# Fitting a nanobody to the helix and strand of an XRE family regulator

This site on a bacterial XRE family transcriptional regulator poses a mixed chemical problem. A helix carrying both charged and hydrophobic side chains lies beside a strand with backbone groups available for hydrogen bonding. A binder has to cover the greasy surface while finding partners for the polar groups it buries.

Target sequence: MTNERYTNVWDAIEGQPAEAGNMKLRSELMIALKQRIAQLELSQARAAQRLGVAQPRVSDLLRGKINLFGLDALANMAAAVGLRVDLSRCTHPHDA

Starting nanobody (VHH): EVQLVESGGGLVQAGGSLRLSCVASGITLEGRVLAWYRQPPGNERDWVATIGSYLTVYADSVKGRFTVSRDNAKNTLYLQMNSLEPEDTATYYCWDNEAKIWGQGTLVTVSS

This is the structural model for those sequences.
Amino acid sequence: MTNERYTNVWDAIEGQPAEAGNMKLRSELMIALKQRIAQLELSQARAAQRLGVAQPRVSDLLRGKINLFGLDALANMAAAVGLRVDLSRCTHPHDA
Amino acid sequence: EVQLVESGGGLVQAGGSLRLSCVASGITLEGRVLAWYRQPPGNERDWVATIGSYLTVYADSVKGRFTVSRDNAKNTLYLQMNSLEPEDTATYYCWDNEAKIWGQGTLVTVSS
Repeated sequence: MTNERYTNVWDAIEGQPAEAGNMKLRSELMIALKQRIAQLELSQARAAQRLGVAQPRVSDLLRGKINLFGLDALANMAAAVGLRVDLSRCTHPHDA
Repeated sequence: EVQLVESGGGLVQAGGSLRLSCVASGITLEGRVLAWYRQPPGNERDWVATIGSYLTVYADSVKGRFTVSRDNAKNTLYLQMNSLEPEDTATYYCWDNEAKIWGQGTLVTVSS
């Protein structure tokens, strides 16, 4: 835990910066999963089979219901569809 | 008025390299989720790579050969393409996931 400064509205509302970063990472994973599912041309039913989840779970994913998906669940889904994720080192350039 | 303008395409020999650029205006790219897609002649647009603040992902066909990056000071997205193959021949587009907009594309032709 290096720095606990609020840098934007999300940080202030969602609490500490680490939680804001977690939400952003989960959002990025969900976007990548949607892109991968579309690339594979999977129906929601086929996506559910591939992901090992119920079809309503896929609907929630595609609708961006971020609060229903933890990081572990999203990482498992990425692995299930063969999405290899390279985590970029997040060096925040000083502002702007 | 948001615009994305790709450049850097051209003719290159198999095994060669090219660097594509996508310059944005009307938005700031920092913090956004951006992607490259490509459309081979006569085919549908295929996803190539996505970059966000925390993660970068690549389609299997380009992994290890292509690198996506971002220069926030220049408000520009890049695609470094190495070890090019004739199958990489396509019009390449950048995409902004938030604004849901495409650039106009830049043609890459890889000859054998």

Nothing here is measured: the structures and the outcomes both come from a predictive model. Residues are numbered sequentially along each chain, not by an antibody scheme.

At the start, the nanobody's CDR2 touches both helix and strand, with support from CDR1, CDR3 and the framework. Each mutant is made from the working design, meaning the best so far, and is compared with it.

## CDR2 between helix and strand

Tyr54→Arg in the nanobody is predicted to be strongly deleterious. The tyrosine lies against target Gly21, Lys24, Leu25 and Glu28, while its backbone hydrogen bonds to target Glu28 and Ser88. With arginine, the model cannot place the binder reliably. A positive charge may sit poorly beside the target's lysine and leucine, and Tyr54 stays.

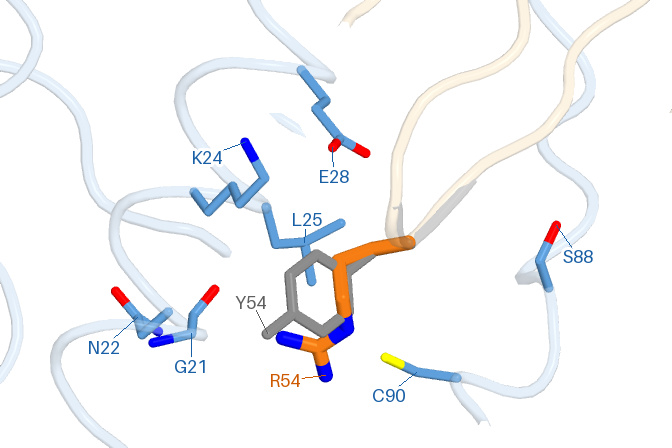
Tyr54→Arg overlaid on the earlier pose, with the old side chain gray, the new one orange, and target residues including Lys24, Leu25 and Glu28 blue. The close-ups each come from a single predicted structure, whose polar contacts are dashed; the discussion ignores those that don't recur across predictions.

Leu55→Ile is expected to help and joins the working design. Isoleucine keeps the backbone bond to target Glu28 and the packing against target Glu28, Leu29 and Val85. It gives up target Leu25, while binder Val57 gains target Ala32. Beta-branched side chains favor an extended backbone, which may suit a segment running alongside a strand.

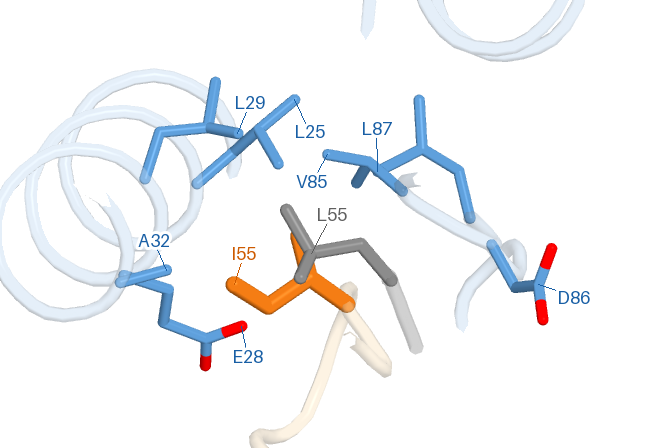
Leu55→Ile among target Leu25, Glu28, Leu29 and Val85.

Val57→Ile gives a poorer predicted binder and is dropped. Both side chains touch target Ala32 and Leu83, but isoleucine loses target Val85. Nearby, binder Ser53 loses target Lys24, and binder Tyr54 gains target Arg89 but loses target Gly21 and its bond to target Ser88. The extra carbon may nudge the loop out of place.

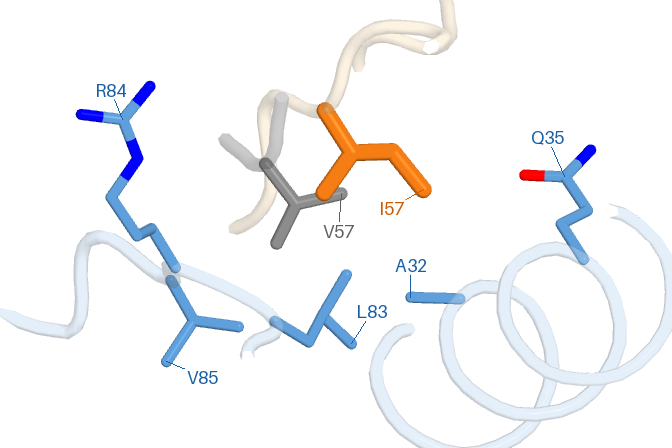
Val57→Ile beside target Ala32, Leu83 and Val85.

## The helix face and the start of CDR2

With Gly31→Ser, Thr50→Asn and Ser53→Lys together, the nanobody is more likely to bind, by the model, and all three are carried forward. Positions 31 and 53 keep their contacts with target Lys24 and Glu28, while position 50 loses its hydrogen bond to target Gln35. Target Ser88 gains packing from binder Ile51 and hydrogen bonds from the backbones of binder Gly52 and Ile55. Closer seating there could explain the gain, but no single substitution can be credited.

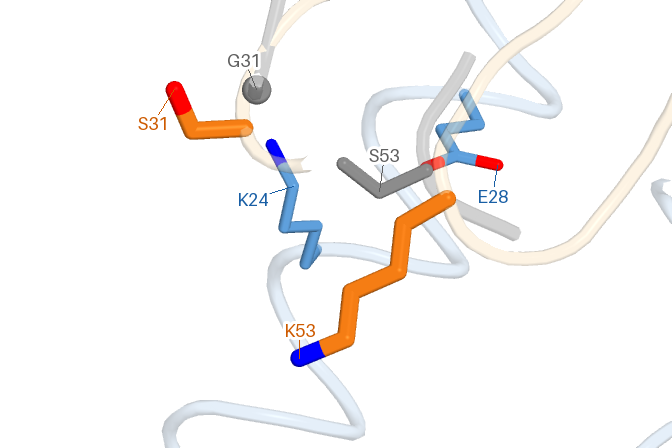
Gly31→Ser and Ser53→Lys near target Lys24 and Glu28.

Combining Gly52→Arg, Ile55→Leu and Tyr58→Leu is expected to hurt badly, so none is kept. Beforehand, the backbones at 52 and 55 bond to target Ser88, and Tyr58 only grazes target Asp86. The mutant has no dependable pose. Crowding by arginine is plausible, although the three effects cannot be separated.

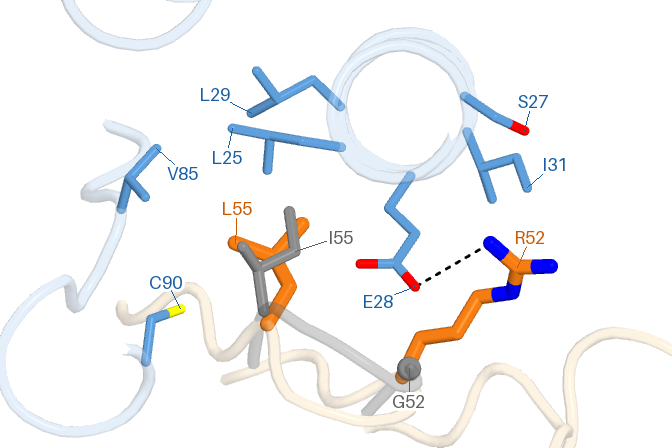
Gly52→Arg and Ile55→Leu with target Leu25, Glu28, Leu29 and Ile31.

Gly52→Gln alone makes a much poorer predicted binder. Glutamine retains the backbone bond to target Ser88 and adds hydrogen bonds to target Glu28, but the nanobody shifts. Despite new framework contacts, binder Ile51 leaves target Ser88 and binder Tyr54 leaves target Leu25. The loop probably lacks room for a long side chain here, even one that finds polar partners, so glycine remains.

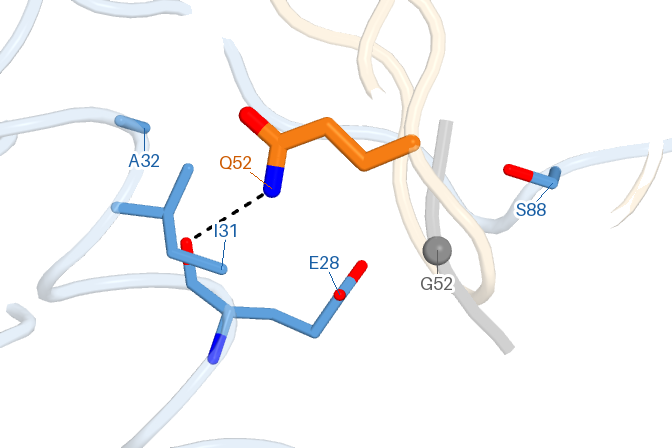
Gly52→Gln near target Glu28, Ile31 and Ser88.

Asn50→Thr is predicted to be neutral, and asparagine is retained. Where asparagine only brushes target Ile31 and Gln35, threonine hydrogen bonds to that glutamine, as binder Trp47 now does too. Packing against target Ser88 and Arg89 is lost elsewhere. This reversion suggests that position 50 is not what drives the earlier combined gain.

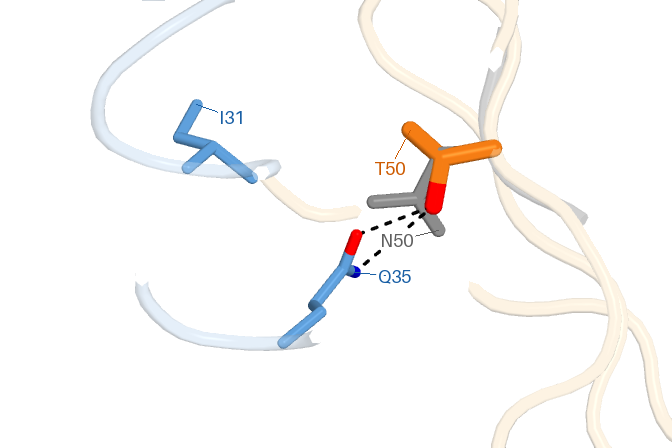
Asn50→Thr facing target Ile31 and Gln35.

## Along the target strand

Thr56→Pro leaves the nanobody far less likely to bind, by the model, and is rejected. Threonine pairs backbone to backbone with target Asp86 and also hydrogen bonds to target Ser88. No convincing complex emerges with proline, which lacks an amide hydrogen and restricts the backbone. Either property could disrupt strand pairing.

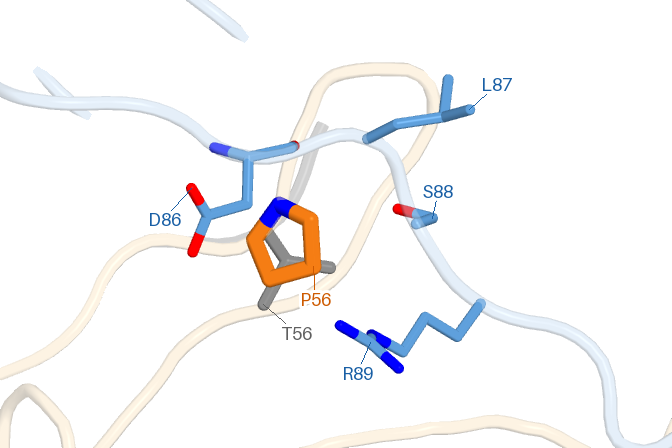
Thr56→Pro superimposed on the earlier pose, beside target Asp86, Leu87 and Ser88.

Ile51→Asn is expected to make little difference, so isoleucine stays. Its packing against target Ser88 fades to a light touch with asparagine, while binder Lys63 regains contact with target Arg84. A hydrophobic side chain at 51 appears dispensable for this interface.

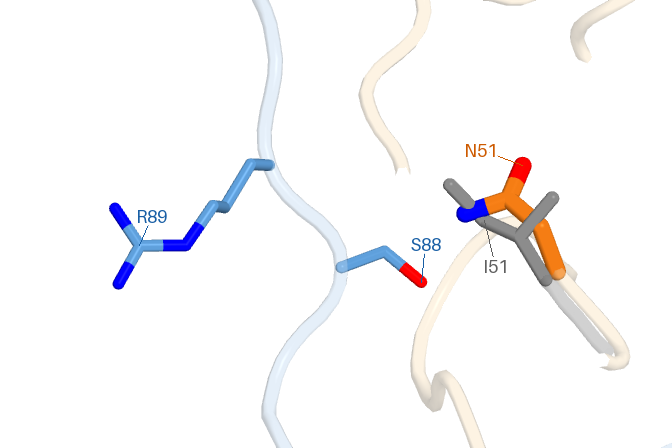
Ile51→Asn next to target Ser88 and Arg89.

Tyr58→Lys is predicted to be deleterious and is not adopted. Tyrosine has only marginal contact with target Asp86, whereas lysine gains a backbone bond to target Arg84, which binder Lys63 also touches. Those added contacts do not explain the loss. Repulsion between the new lysine and the arginine is one possibility.

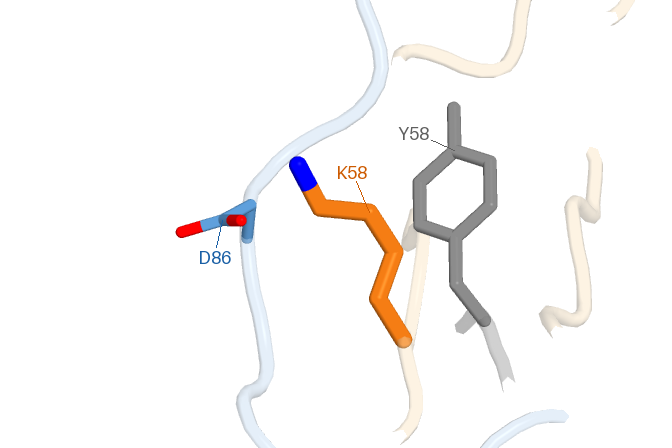
Tyr58→Lys near target Asp86.

## Side chains facing the helix

Asn50→Tyr is expected to hurt severely. Asparagine sits just within reach of target Ile31 and Gln35, and with tyrosine the model finds no trustworthy arrangement. The space against the helix is probably too tight for an aromatic ring. The working design is unchanged.

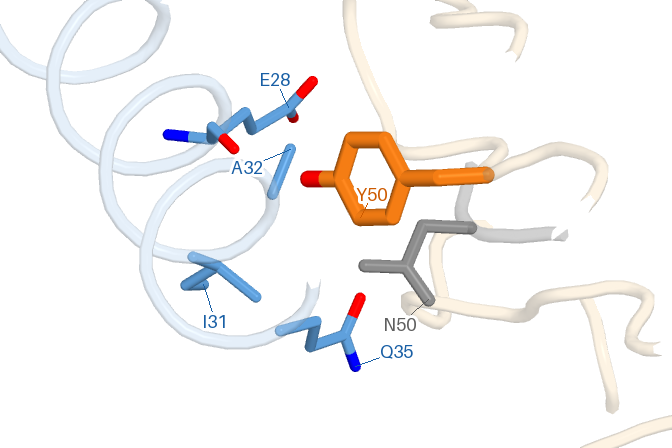
Asn50→Tyr with target Glu28, Ile31, Ala32 and Gln35.

The Tyr54→Ser mutant is a far poorer predicted binder and is set aside. Tyrosine covers target Lys24, Leu25 and Glu28, while the serine version cannot be placed with confidence. Serine could in principle make the same backbone bonds, so the likely deficit is nonpolar bulk against the helix.

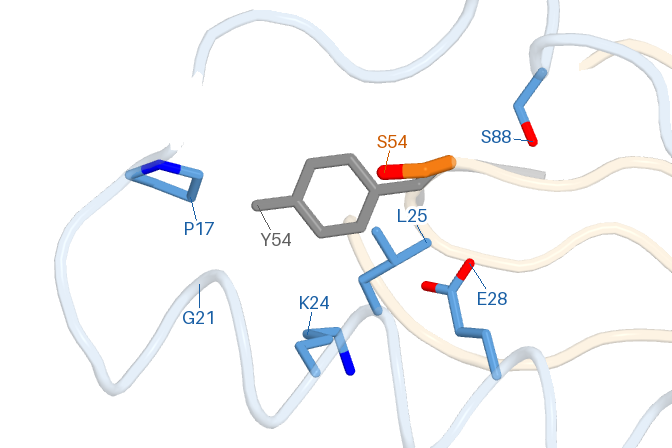
Tyr54→Ser overlaid on the earlier pose, near target Gly21, Lys24, Leu25 and Glu28.

Ala59→Pro is predicted to be strongly beneficial and enters the working design. Alanine scarcely reaches target Gln39, whereas proline rests against target Arg36. The neighboring framework engages too: binder Trp47 packs against that arginine, and both binder Asp46 and the Trp47 backbone hydrogen bond to target Gln39. The ring may supply packing while holding the backbone in a shape that suits this end of the helix.

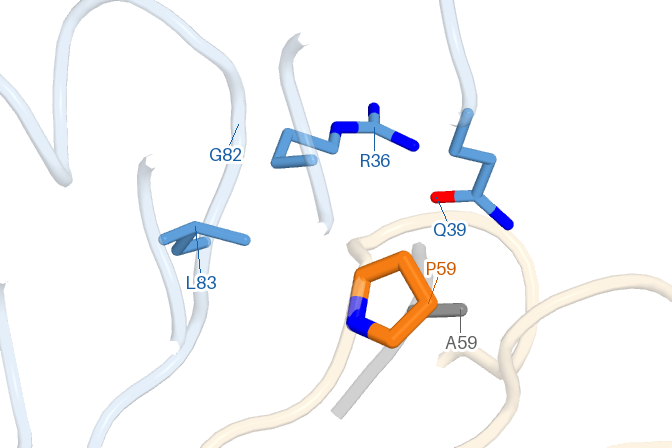
Ala59→Pro with the old binder laid onto the new pose, near target Arg36, Gln39 and Leu83.

In CDR3, Asn97→Asp is expected to neither help nor hurt, and it is not taken up. Asparagine skims target Ile31 and Gln35, and aspartate skims only the isoleucine. The position seems too peripheral for the new charge to matter.

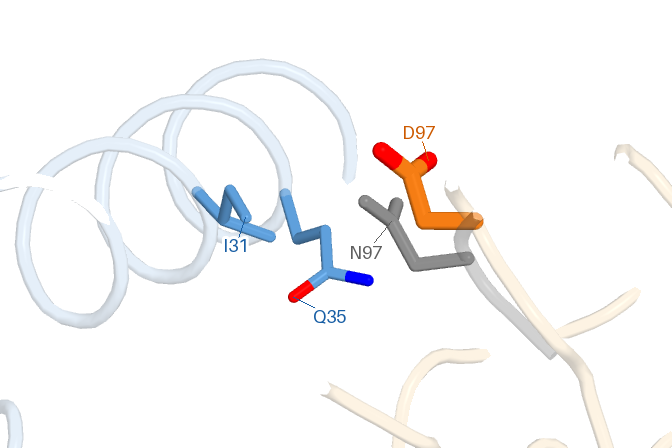
Asn97→Asp beside target Ile31 and Gln35.

By the model, the Asn50→Phe mutant is much less likely to bind. In the current working design, asparagine hydrogen bonds to target Gln35. Phenylalanine trades that for packing against target Glu28, Ile31 and Ala32, but binder Ser31 loses its bond to target Lys24, and binder Ile51 and Tyr54 lose packing against target Ser88 and Glu28, respectively. The ring may act as a wedge, consistent with the tyrosine result, so Asn50 stays.

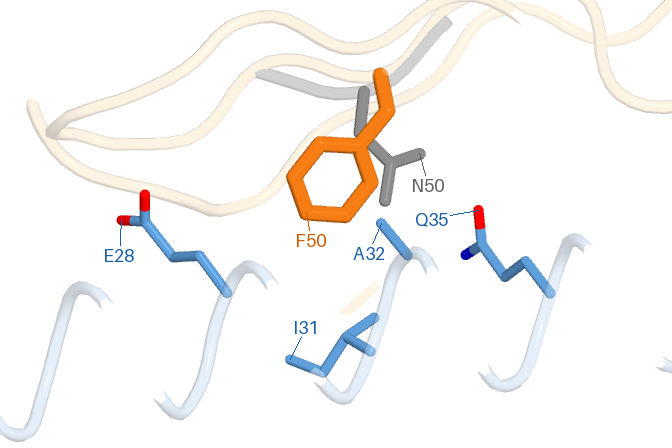
Asn50→Phe against target Glu28, Ile31, Ala32 and Gln35.

## The central stretch of CDR2

Ile55→Val is predicted to be neutral, leaving isoleucine in place. Valine keeps the backbone bonds and the hydrophobic contacts with target Leu25, Leu29 and Val85, but no longer packs against target Glu28. Binder Pro59 also picks up target Gln39. Since valine matches isoleucine and leucine falls behind it, beta-branching may matter more than size.

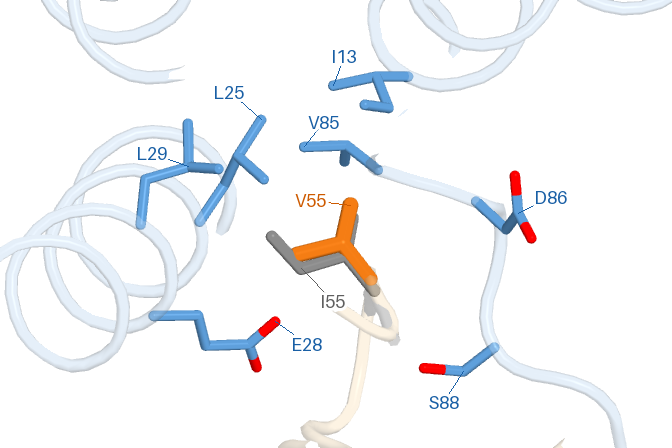
Ile55→Val among target Leu25, Glu28, Leu29 and Val85.

Together, Lys53→Pro, Tyr54→Gly and Pro59→Glu are predicted to be highly deleterious, and all are discarded. The replaced side chains cover the target helix around Lys24, Leu25 and Arg36, and the mutant yields no reliable complex. Stripping position 54 and removing Pro59 are both suspects, given the single substitutions, but their shares are unknown.

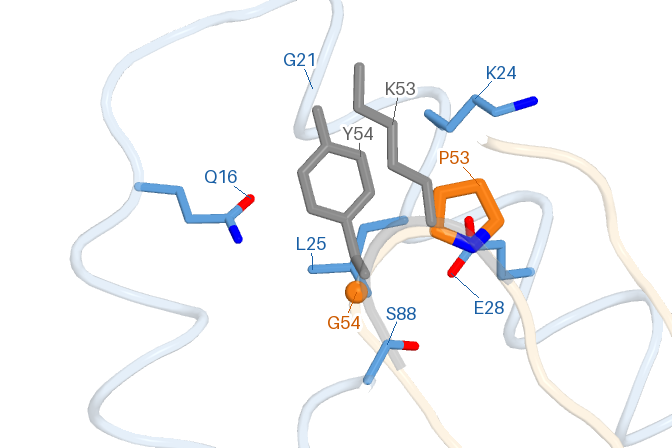
Lys53→Pro and Tyr54→Gly superimposed on the earlier pose, near target Lys24, Leu25 and Glu28.

Tyr58→Asp gives a comparable predicted binder and is not carried forward. By now, tyrosine both packs against target Arg84 and pairs with its backbone. Aspartate preserves these contacts and adds a salt bridge, while binder Asp60 shifts its packing from target Gly82 to the same arginine. The cost of taking water away from the charges may cancel the benefit of pairing them.

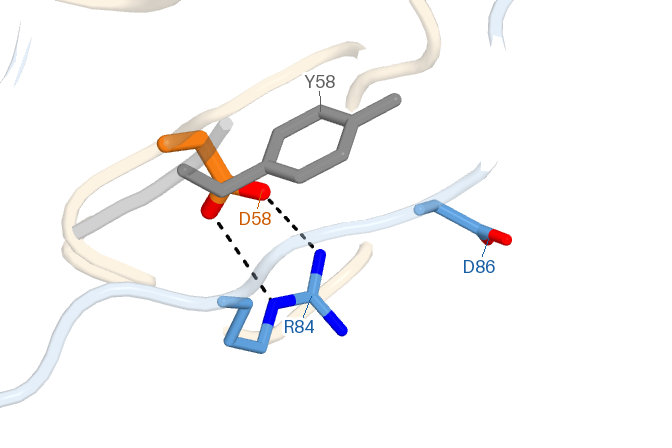
Tyr58→Asp beside target Arg84 and Asp86.

Tyr54→Ile is expected to change little, so tyrosine remains. Isoleucine holds on to target Lys24 and Leu25 and keeps the backbone bonds. It loses packing against target Gly21 and Glu28, and binder Thr67 and Ser69 lose target Arg89. Set beside arginine and serine, this suggests that the position needs hydrophobic bulk, which need not be aromatic.

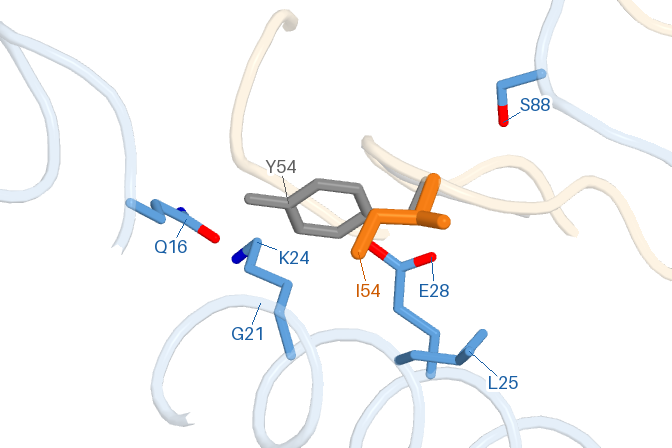
Tyr54→Ile overlaid on the earlier pose, with target Gly21, Lys24, Leu25 and Glu28.

## The interface as a whole

The best design carries Gly31→Ser, Thr50→Asn, Ser53→Lys, Leu55→Ile and Ala59→Pro. It is a far better predicted binder than the starting nanobody, and its interface is modelled with confidence.

Final sequence: EVQLVESGGGLVQAGGSLRLSCVASGITLESRVLAWYRQPPGNERDWVANIGKYITVYPDSVKGRFTVSRDNAKNTLYLQMNSLEPEDTATYYCWDNEAKIWGQGTLVTVSS

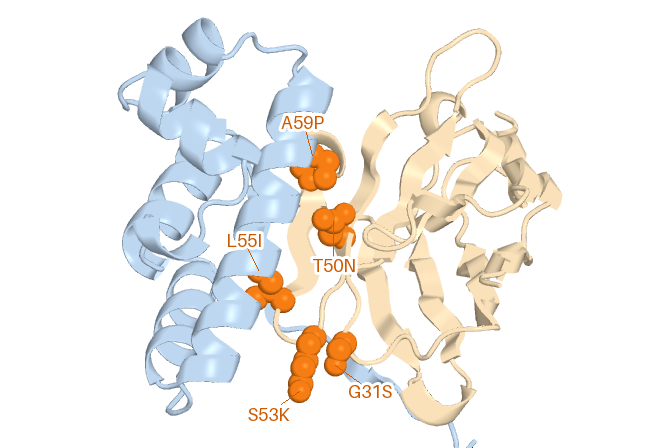
The whole final complex, with the target pale blue, the binder pale orange, and side chains that differ from the start as orange spheres.

The predictions favor a CDR2 that pairs with the target strand while laying hydrophobic side chains against the helix. The backbones of binder positions 54, 56 and 58 bond to target Ser88, Asp86 and Arg84, respectively, and those of 53 to 55 bond to target Glu28. On that scaffold, the preferred side chains are a sizeable hydrophobe at 54, isoleucine or valine at 55, and valine at 57. Proline is favored at 59, where it joins binder Trp47 and Asp60 around target Arg36.

Close to the helix, the model prefers glycine at binder position 52 and a small polar residue, asparagine or threonine, at 50. Positions 51 and 97 look more forgiving, and 58 accepts tyrosine or aspartate. The choices to avoid are aromatic rings at 50, long side chains at 52, arginine or a very small residue at 54, proline at 56, isoleucine at 57 and lysine at 58. A new local contact is not expected to help if it unseats the rest of the loop.